# A nanobody against a Flavobacteriales protein, edit by edit

The surface this nanobody covers is a patch of loops and neighboring helices, with exposed tyrosines, a run of acidic side chains and a few basic ones. It belongs to a Flavobacteriales protein annotated as a nuclear pore complex subunit, possibly just one domain of it.

Target sequence: MQKLFIQGSKITPEISGDPESGQIQIIGRSIPENATGFYKPLLDWINSYKKEPNSKTQLSFHLDYLNSISQKIIYDILEQMVEVNSKSELIVLWKYDEDDEEILDEGKVFKSRFDLDFQLVEVPDN

Starting nanobody: QVQLVESGGGLVQAGGSLRLSCAASGSIGRRVDMGWYRQAPGKQRELVAVITRRGRTFYADSVEGRSTISSDNAKNTVYLQLSSLKPEDTAVYYCNARRASLDDPGLFDDYWGQGTQVTVSS

Numbering runs sequentially along each chain, without an antibody numbering scheme. Every structure and binding change here is computed, and none is measured.

At the start, the binder's CDR1 and CDR2 loops gather around target Tyr65 and Glu102, its framework meets target Lys10 and Ile31, and CDR3 lies along the helices. Each round edits the current lead, the best design so far.

## CDR3 along the helices

Round 1 combines Arg53→Asn in CDR2 with Leu107→Arg and Phe108→Met in CDR3. Should the binder carry these, its predicted affinity will fall. Asn53 keeps little of the arginine's contact with target Glu102, and Arg107 gives up the leucine's packing on target Tyr75. Position 108 moves from target Gln71 and Glu106 to Ser68 and Ile69. Any of these could be responsible.

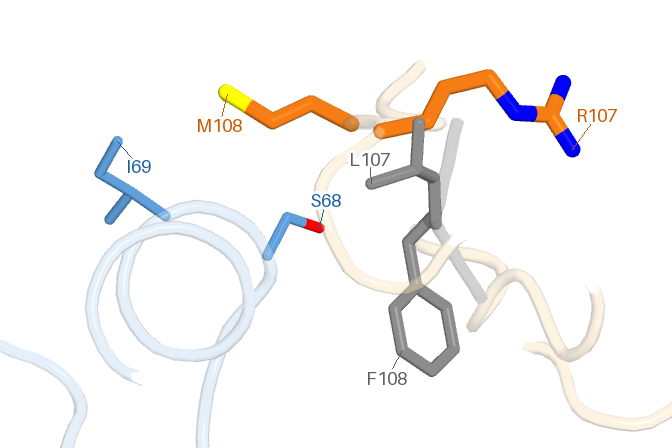
Phe108→Met and Leu107→Arg near target Ser68 and Ile69, with the old binder overlaid on the new pose, old side chains gray, new ones orange and target residues blue. These views use one predicted model apiece and draw its polar contacts as dashes; the text counts only contacts that most of the models share.

Round 2 tries Phe108→Glu alone, and predicted binding is lower. The ring rested on target Gln71 and Glu106, whereas the glutamate finds no lasting partner. The pose shifts, and binder Asp104 loses its salt bridge to target Arg113. A negative charge probably makes a poor substitute for a ring beside an acidic residue.

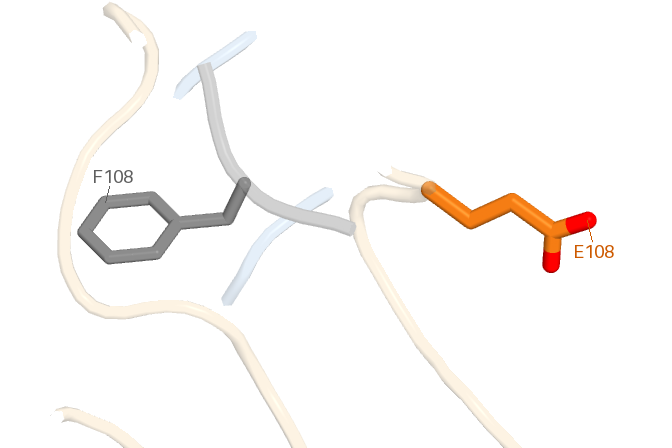
Phe108→Glu, with the old binder overlaid on the new pose and no target residue near enough to draw.

Round 3 brings Arg98→Asp in CDR3, and the prediction improves on the current lead. The arginine bonded to the backbone of target Leu66 and paired with Glu106. The aspartate instead nestles against target Ser68, hydrogen bonding to its side chain and backbone, while binder Pro105 settles onto target Tyr75, Val109 and Arg113. A short hydrogen bond acceptor seems to suit this spot, even at the cost of a salt bridge. Asp98 is carried forward.

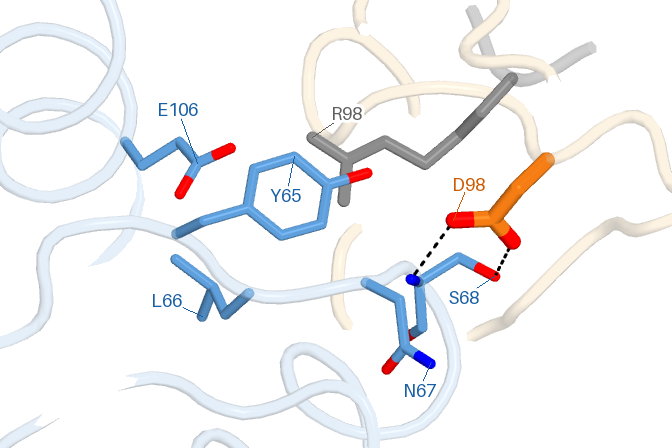
Arg98→Asp beside target Leu66, Asn67, Ser68 and Glu106.

## CDR2 and the Tyr65 patch

Round 4 is Phe58→Glu in CDR2. Should the binder carry it, its expected affinity will drop sharply. The phenylalanine lies against target Arg29, Ile31 and Tyr65, and with glutamate the complex cannot be placed reliably. The likely cause is swapping a broad nonpolar face for a charge that prefers water.

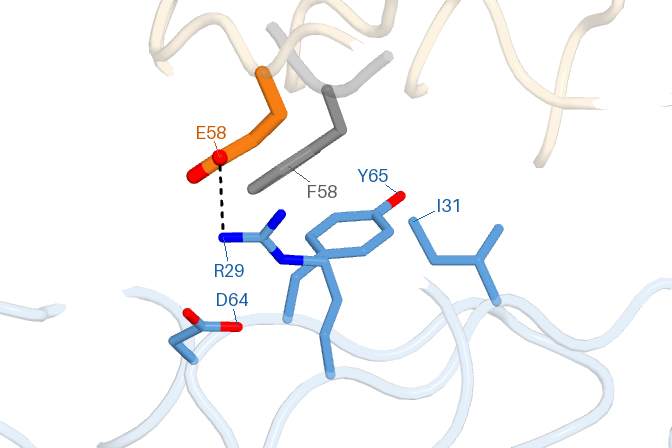
Phe58→Glu among target Arg29, Ile31, Asp64 and Tyr65.

For round 5's Phe58→Gln, Asp98→Ser and Gly106→Tyr, predicted binding is far lower. Again no dependable pose emerges. The edits remove the ring and the carboxylate facing target Ser68, and add bulk where CDR3 grazed target Lys72 and Tyr75. Losing Phe58 might be enough, given round 4, but the effects cannot be separated.

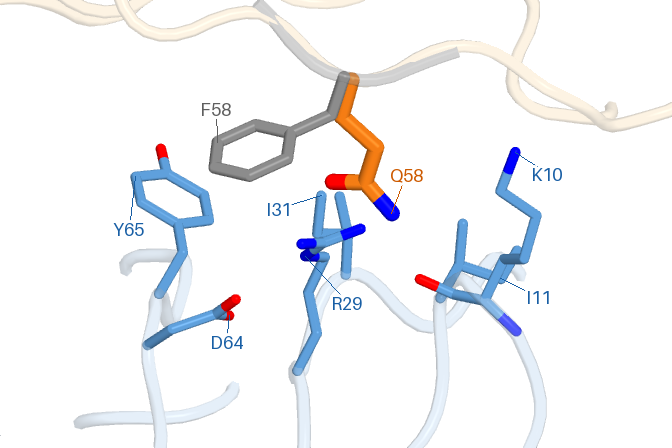
Phe58→Gln laid onto the earlier pose, near target Arg29, Ile31, Asp64 and Tyr65.

## CDR3 near Tyr75, CDR1 near Tyr65

Round 6 makes Arg99→Tyr, Asp104→Glu and Gly106→Ser, all in CDR3, and the binding prediction is about unchanged. Tyr99 adds a backbone hydrogen bond to target Ser68, and Ser106 leans on target Tyr75, but Glu104 drops the salt bridge to target Arg113. Gains and losses may cancel. The current lead stays.

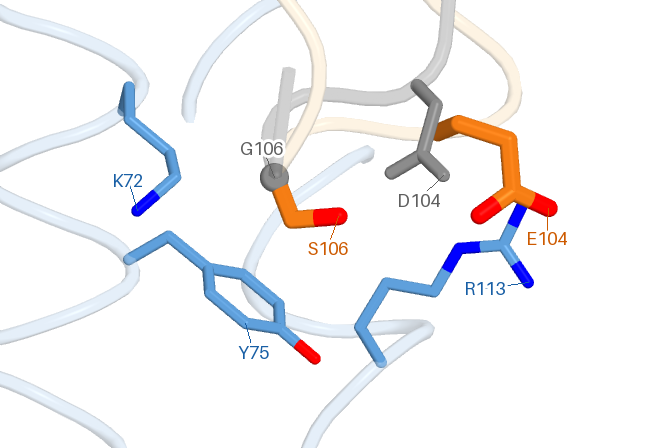
Gly106→Ser and Asp104→Glu near target Lys72, Tyr75 and Arg113.

Round 7 tests Asp33→Leu in CDR1. With it, predicted affinity falls steeply. The aspartate both touched and hydrogen bonded to target Tyr65. Leucine touches Tyr65 and target Ile31 but cannot make that bond. Binder Leu47 also leaves target Ile31, and the Asp104 bridge to target Arg113 disappears, so the cost may be spread across the interface.

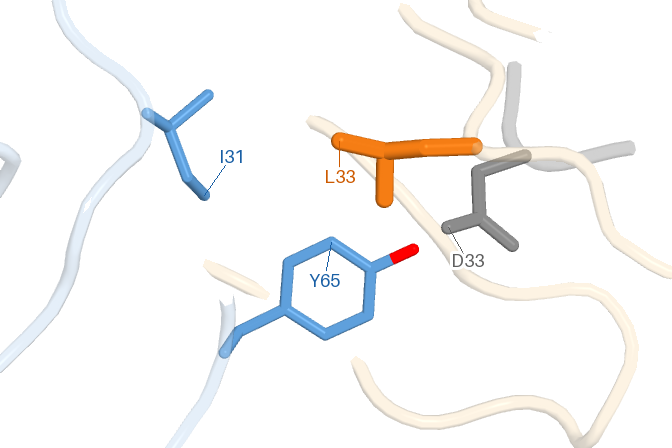
Asp33→Leu beside target Ile31 and Tyr65.

For Asp33→Gly, Arg99→Tyr and Gly106→Leu in round 8, modelled binding is lower. Gly33 hardly reaches target Tyr65, Tyr99 only brushes target Ser68, and Leu106 gains contact with target Tyr75. The emptied position 33 is a plausible cause, though this round does not isolate it.

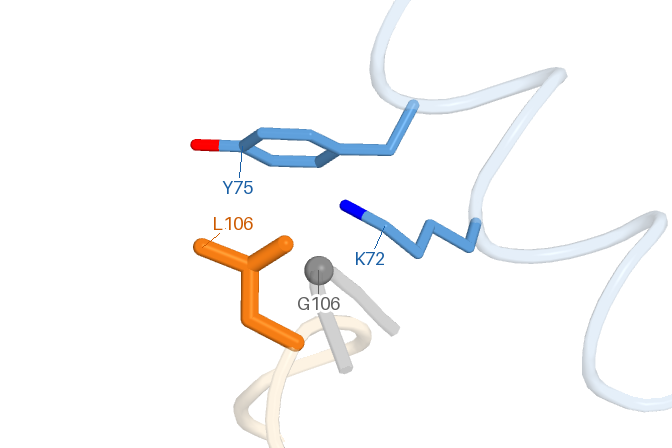
Gly106→Leu near target Lys72 and Tyr75.

## CDR3 between Gln71 and Arg113

In round 9 the edit is Ser101→Met, and the prediction stays level with the current lead. The serine had no regular partner. Methionine reaches target Gln71, and binder Leu102 now touches target Asp105 and Glu106. Nonpolar contact with such polar residues may be worth little, and the edit is not kept.

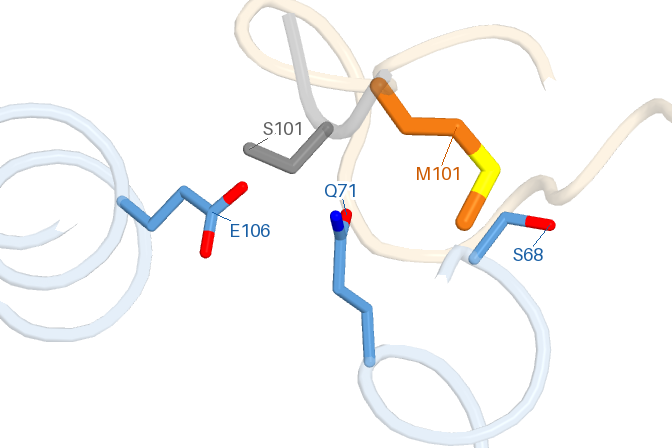
Ser101→Met near target Ser68, Gln71 and Glu106.

Round 10 introduces Ala100→Lys. Should the binder carry it, its predicted affinity will rise. Alanine scarcely reached target Gln71. Lysine stretches along target Asn67, Ser68 and Gln71, hydrogen bonds to the Leu66 backbone and forms a salt bridge with Glu106. It thus recovers the polar contacts Arg98 once made, while Asp98 remains in place, which probably explains the gain. Lys100 joins the current lead.

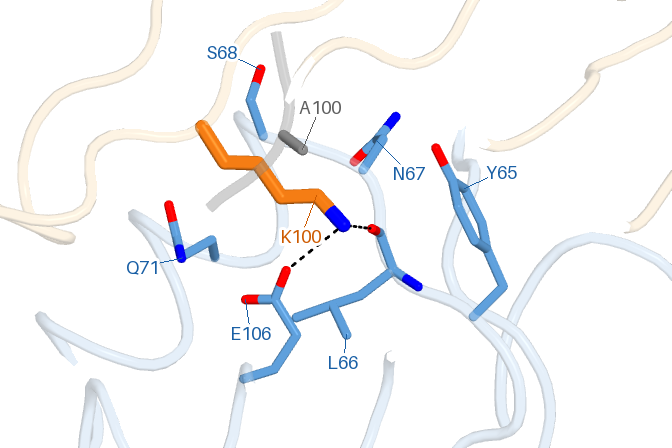
Ala100→Lys among target Leu66, Asn67, Ser68, Gln71 and Glu106.

For round 11's Asp104→Trp, computed binding is steady. The salt bridge to target Arg113 gives way to a large ring lying on Arg113 and Tyr75, and binder Pro105 loses contact with both. It looks like an even exchange, and Asp104 stays.

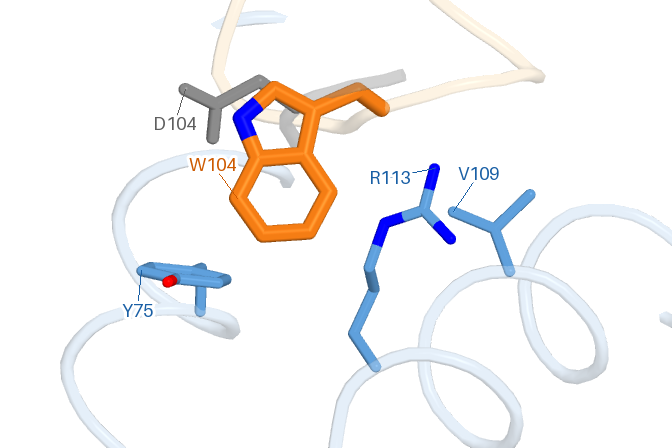
Asp104→Trp near target Tyr75, Val109 and Arg113.

## The acidic edge

Round 12 joins Arg54→Tyr and Tyr59→Lys in CDR2 with Lys100→Gln, and predicted binding weakens against the current lead. Tyr54 still touches target Glu102 but lacks the salt bridge to Glu101. Gln100 hydrogen bonds to target Tyr65 and Gln71, giving up Leu66 and Glu106. Position 59 remains at the fringe of target Lys10. Removing positive charges that face acids is a likely cost, though no edit can be singled out.

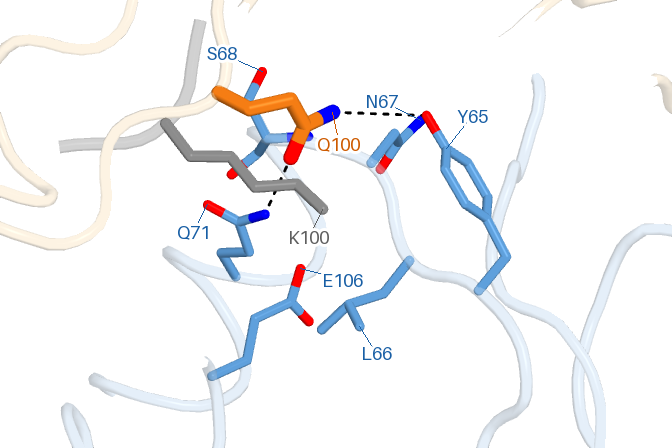
Lys100→Gln near target Tyr65, Leu66, Gln71 and Glu106.

Round 13 makes Thr52→Ser and Arg56→Lys in CDR2, plus Gly106→Pro. With these, expected affinity rises. Position 52 trades packing on target Tyr65 for a hydrogen bond to Glu102. Lys56 keeps the arginine's links to the target's Asp64 backbone and Asp100, and adds a salt bridge to Glu102. Pro106 rests on target Gln71 and Tyr75 and may stiffen CDR3. The credit belongs to the set, and all three are carried forward.

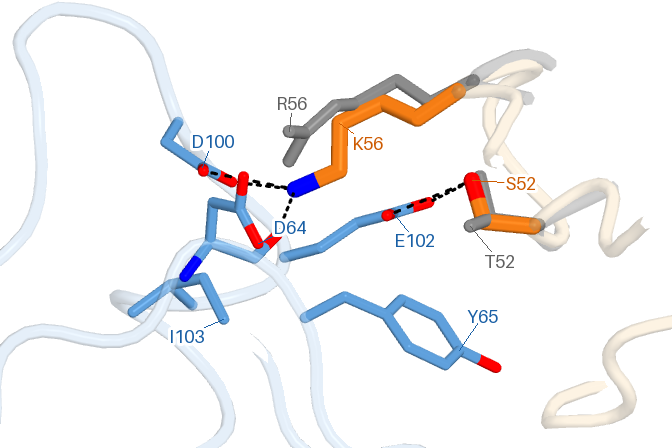
Arg56→Lys and Thr52→Ser near target Asp64, Tyr65, Asp100 and Glu102.

## The helices and the Tyr65 loop

For Leu102→Phe in round 14, predicted binding holds steady. The backbone hydrogen bond to target Arg113 persists and the ring adds contact with target Val109, but binder Asp104 lets go of target Tyr75, and binder Arg31 loses its bridge to target Glu106. These changes may offset each other, and Leu102 stays.

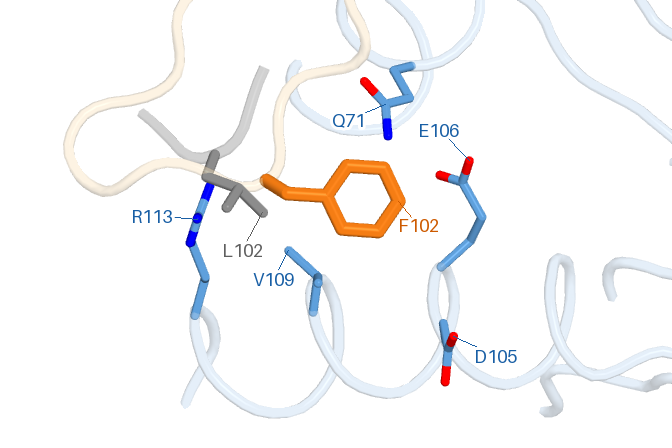
Leu102→Phe near target Glu106, Val109 and Arg113.

Round 15 applies Asp33→Leu to the current lead, and the prediction is about unchanged. As in round 7, leucine touches target Ile31 and Tyr65 without the hydrogen bond. This time binder Lys100 bonds to Tyr65, perhaps compensating in a way the earlier alanine could not, although the round 13 edits are also present. The same edit can evidently cost a lot in one background and little in another. Asp33 is retained.

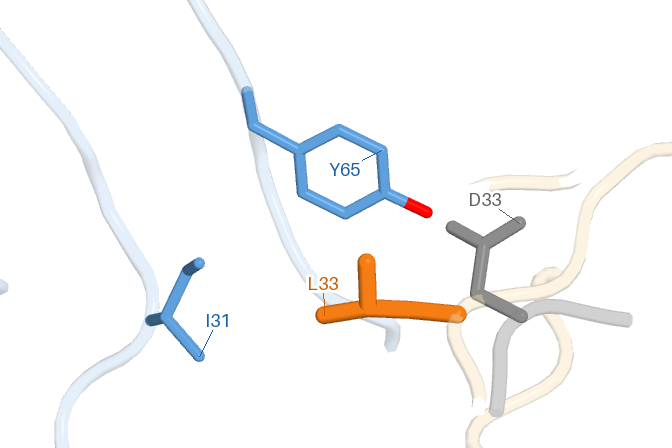
Asp33→Leu next to target Ile31 and Tyr65.

Round 16 is Lys100→Leu. Should the binder carry it, its predicted affinity will fall a long way. Leucine touches only target Gln71, abandoning Leu66, Asn67, Ser68 and Glu106, and binder Asp98 loses its bond to the target Ser68 backbone. Together with the alanine and glutamine variants, this suggests the site rewards a long side chain with a positive tip.

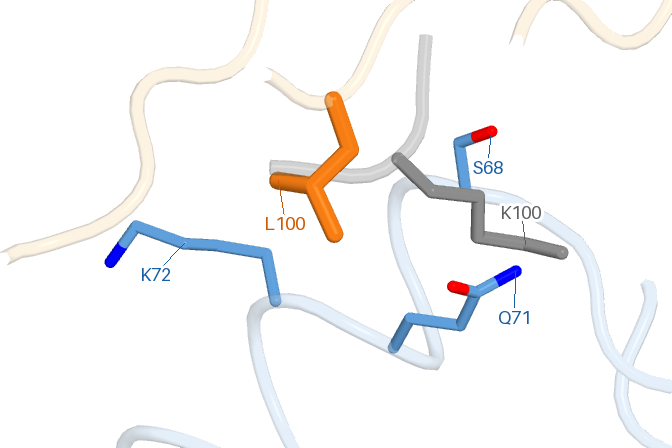
Lys100→Leu near target Ser68, Gln71 and Lys72, with the old binder overlaid on the new pose.

## What this target wants

The best design overall comes from round 13 and carries Thr52→Ser, Arg56→Lys, Arg98→Asp, Ala100→Lys and Gly106→Pro. It is predicted to bind far better than the starting nanobody, with a confidently modelled interface.

Final nanobody: QVQLVESGGGLVQAGGSLRLSCAASGSIGRRVDMGWYRQAPGKQRELVAVISRRGKTFYADSVEGRSTISSDNAKNTVYLQLSSLKPEDTAVYYCNADRKSLDDPPLFDDYWGQGTQVTVSS

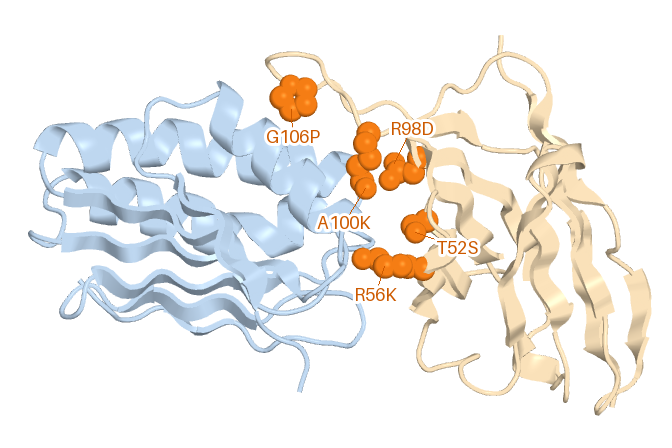
The final complex, with the target pale blue, the binder pale orange and the side chains that differ from the start as orange spheres.

The predictions most clearly favor an aromatic ring at binder position 58 over target Arg29, Ile31 and Tyr65, an aspartate at 98 for target Ser68, and a lysine at 100 reaching target Leu66 and Glu106. With less direct evidence, they favor positive side chains at binder 54 and 56 and a small hydroxyl at 52, facing the target's acidic Asp100 to Glu102 stretch. Binder Pro106 against target Tyr75 and Phe108 against the same helix complete the picture.

They disfavor glutamate at binder 58 or 108 and leucine at 100. Aspartate is the safer choice at 33, since tolerance of leucine depends on the background. Extra bulk at binder 101, 102 or 104 adds contacts but brings no predicted gain.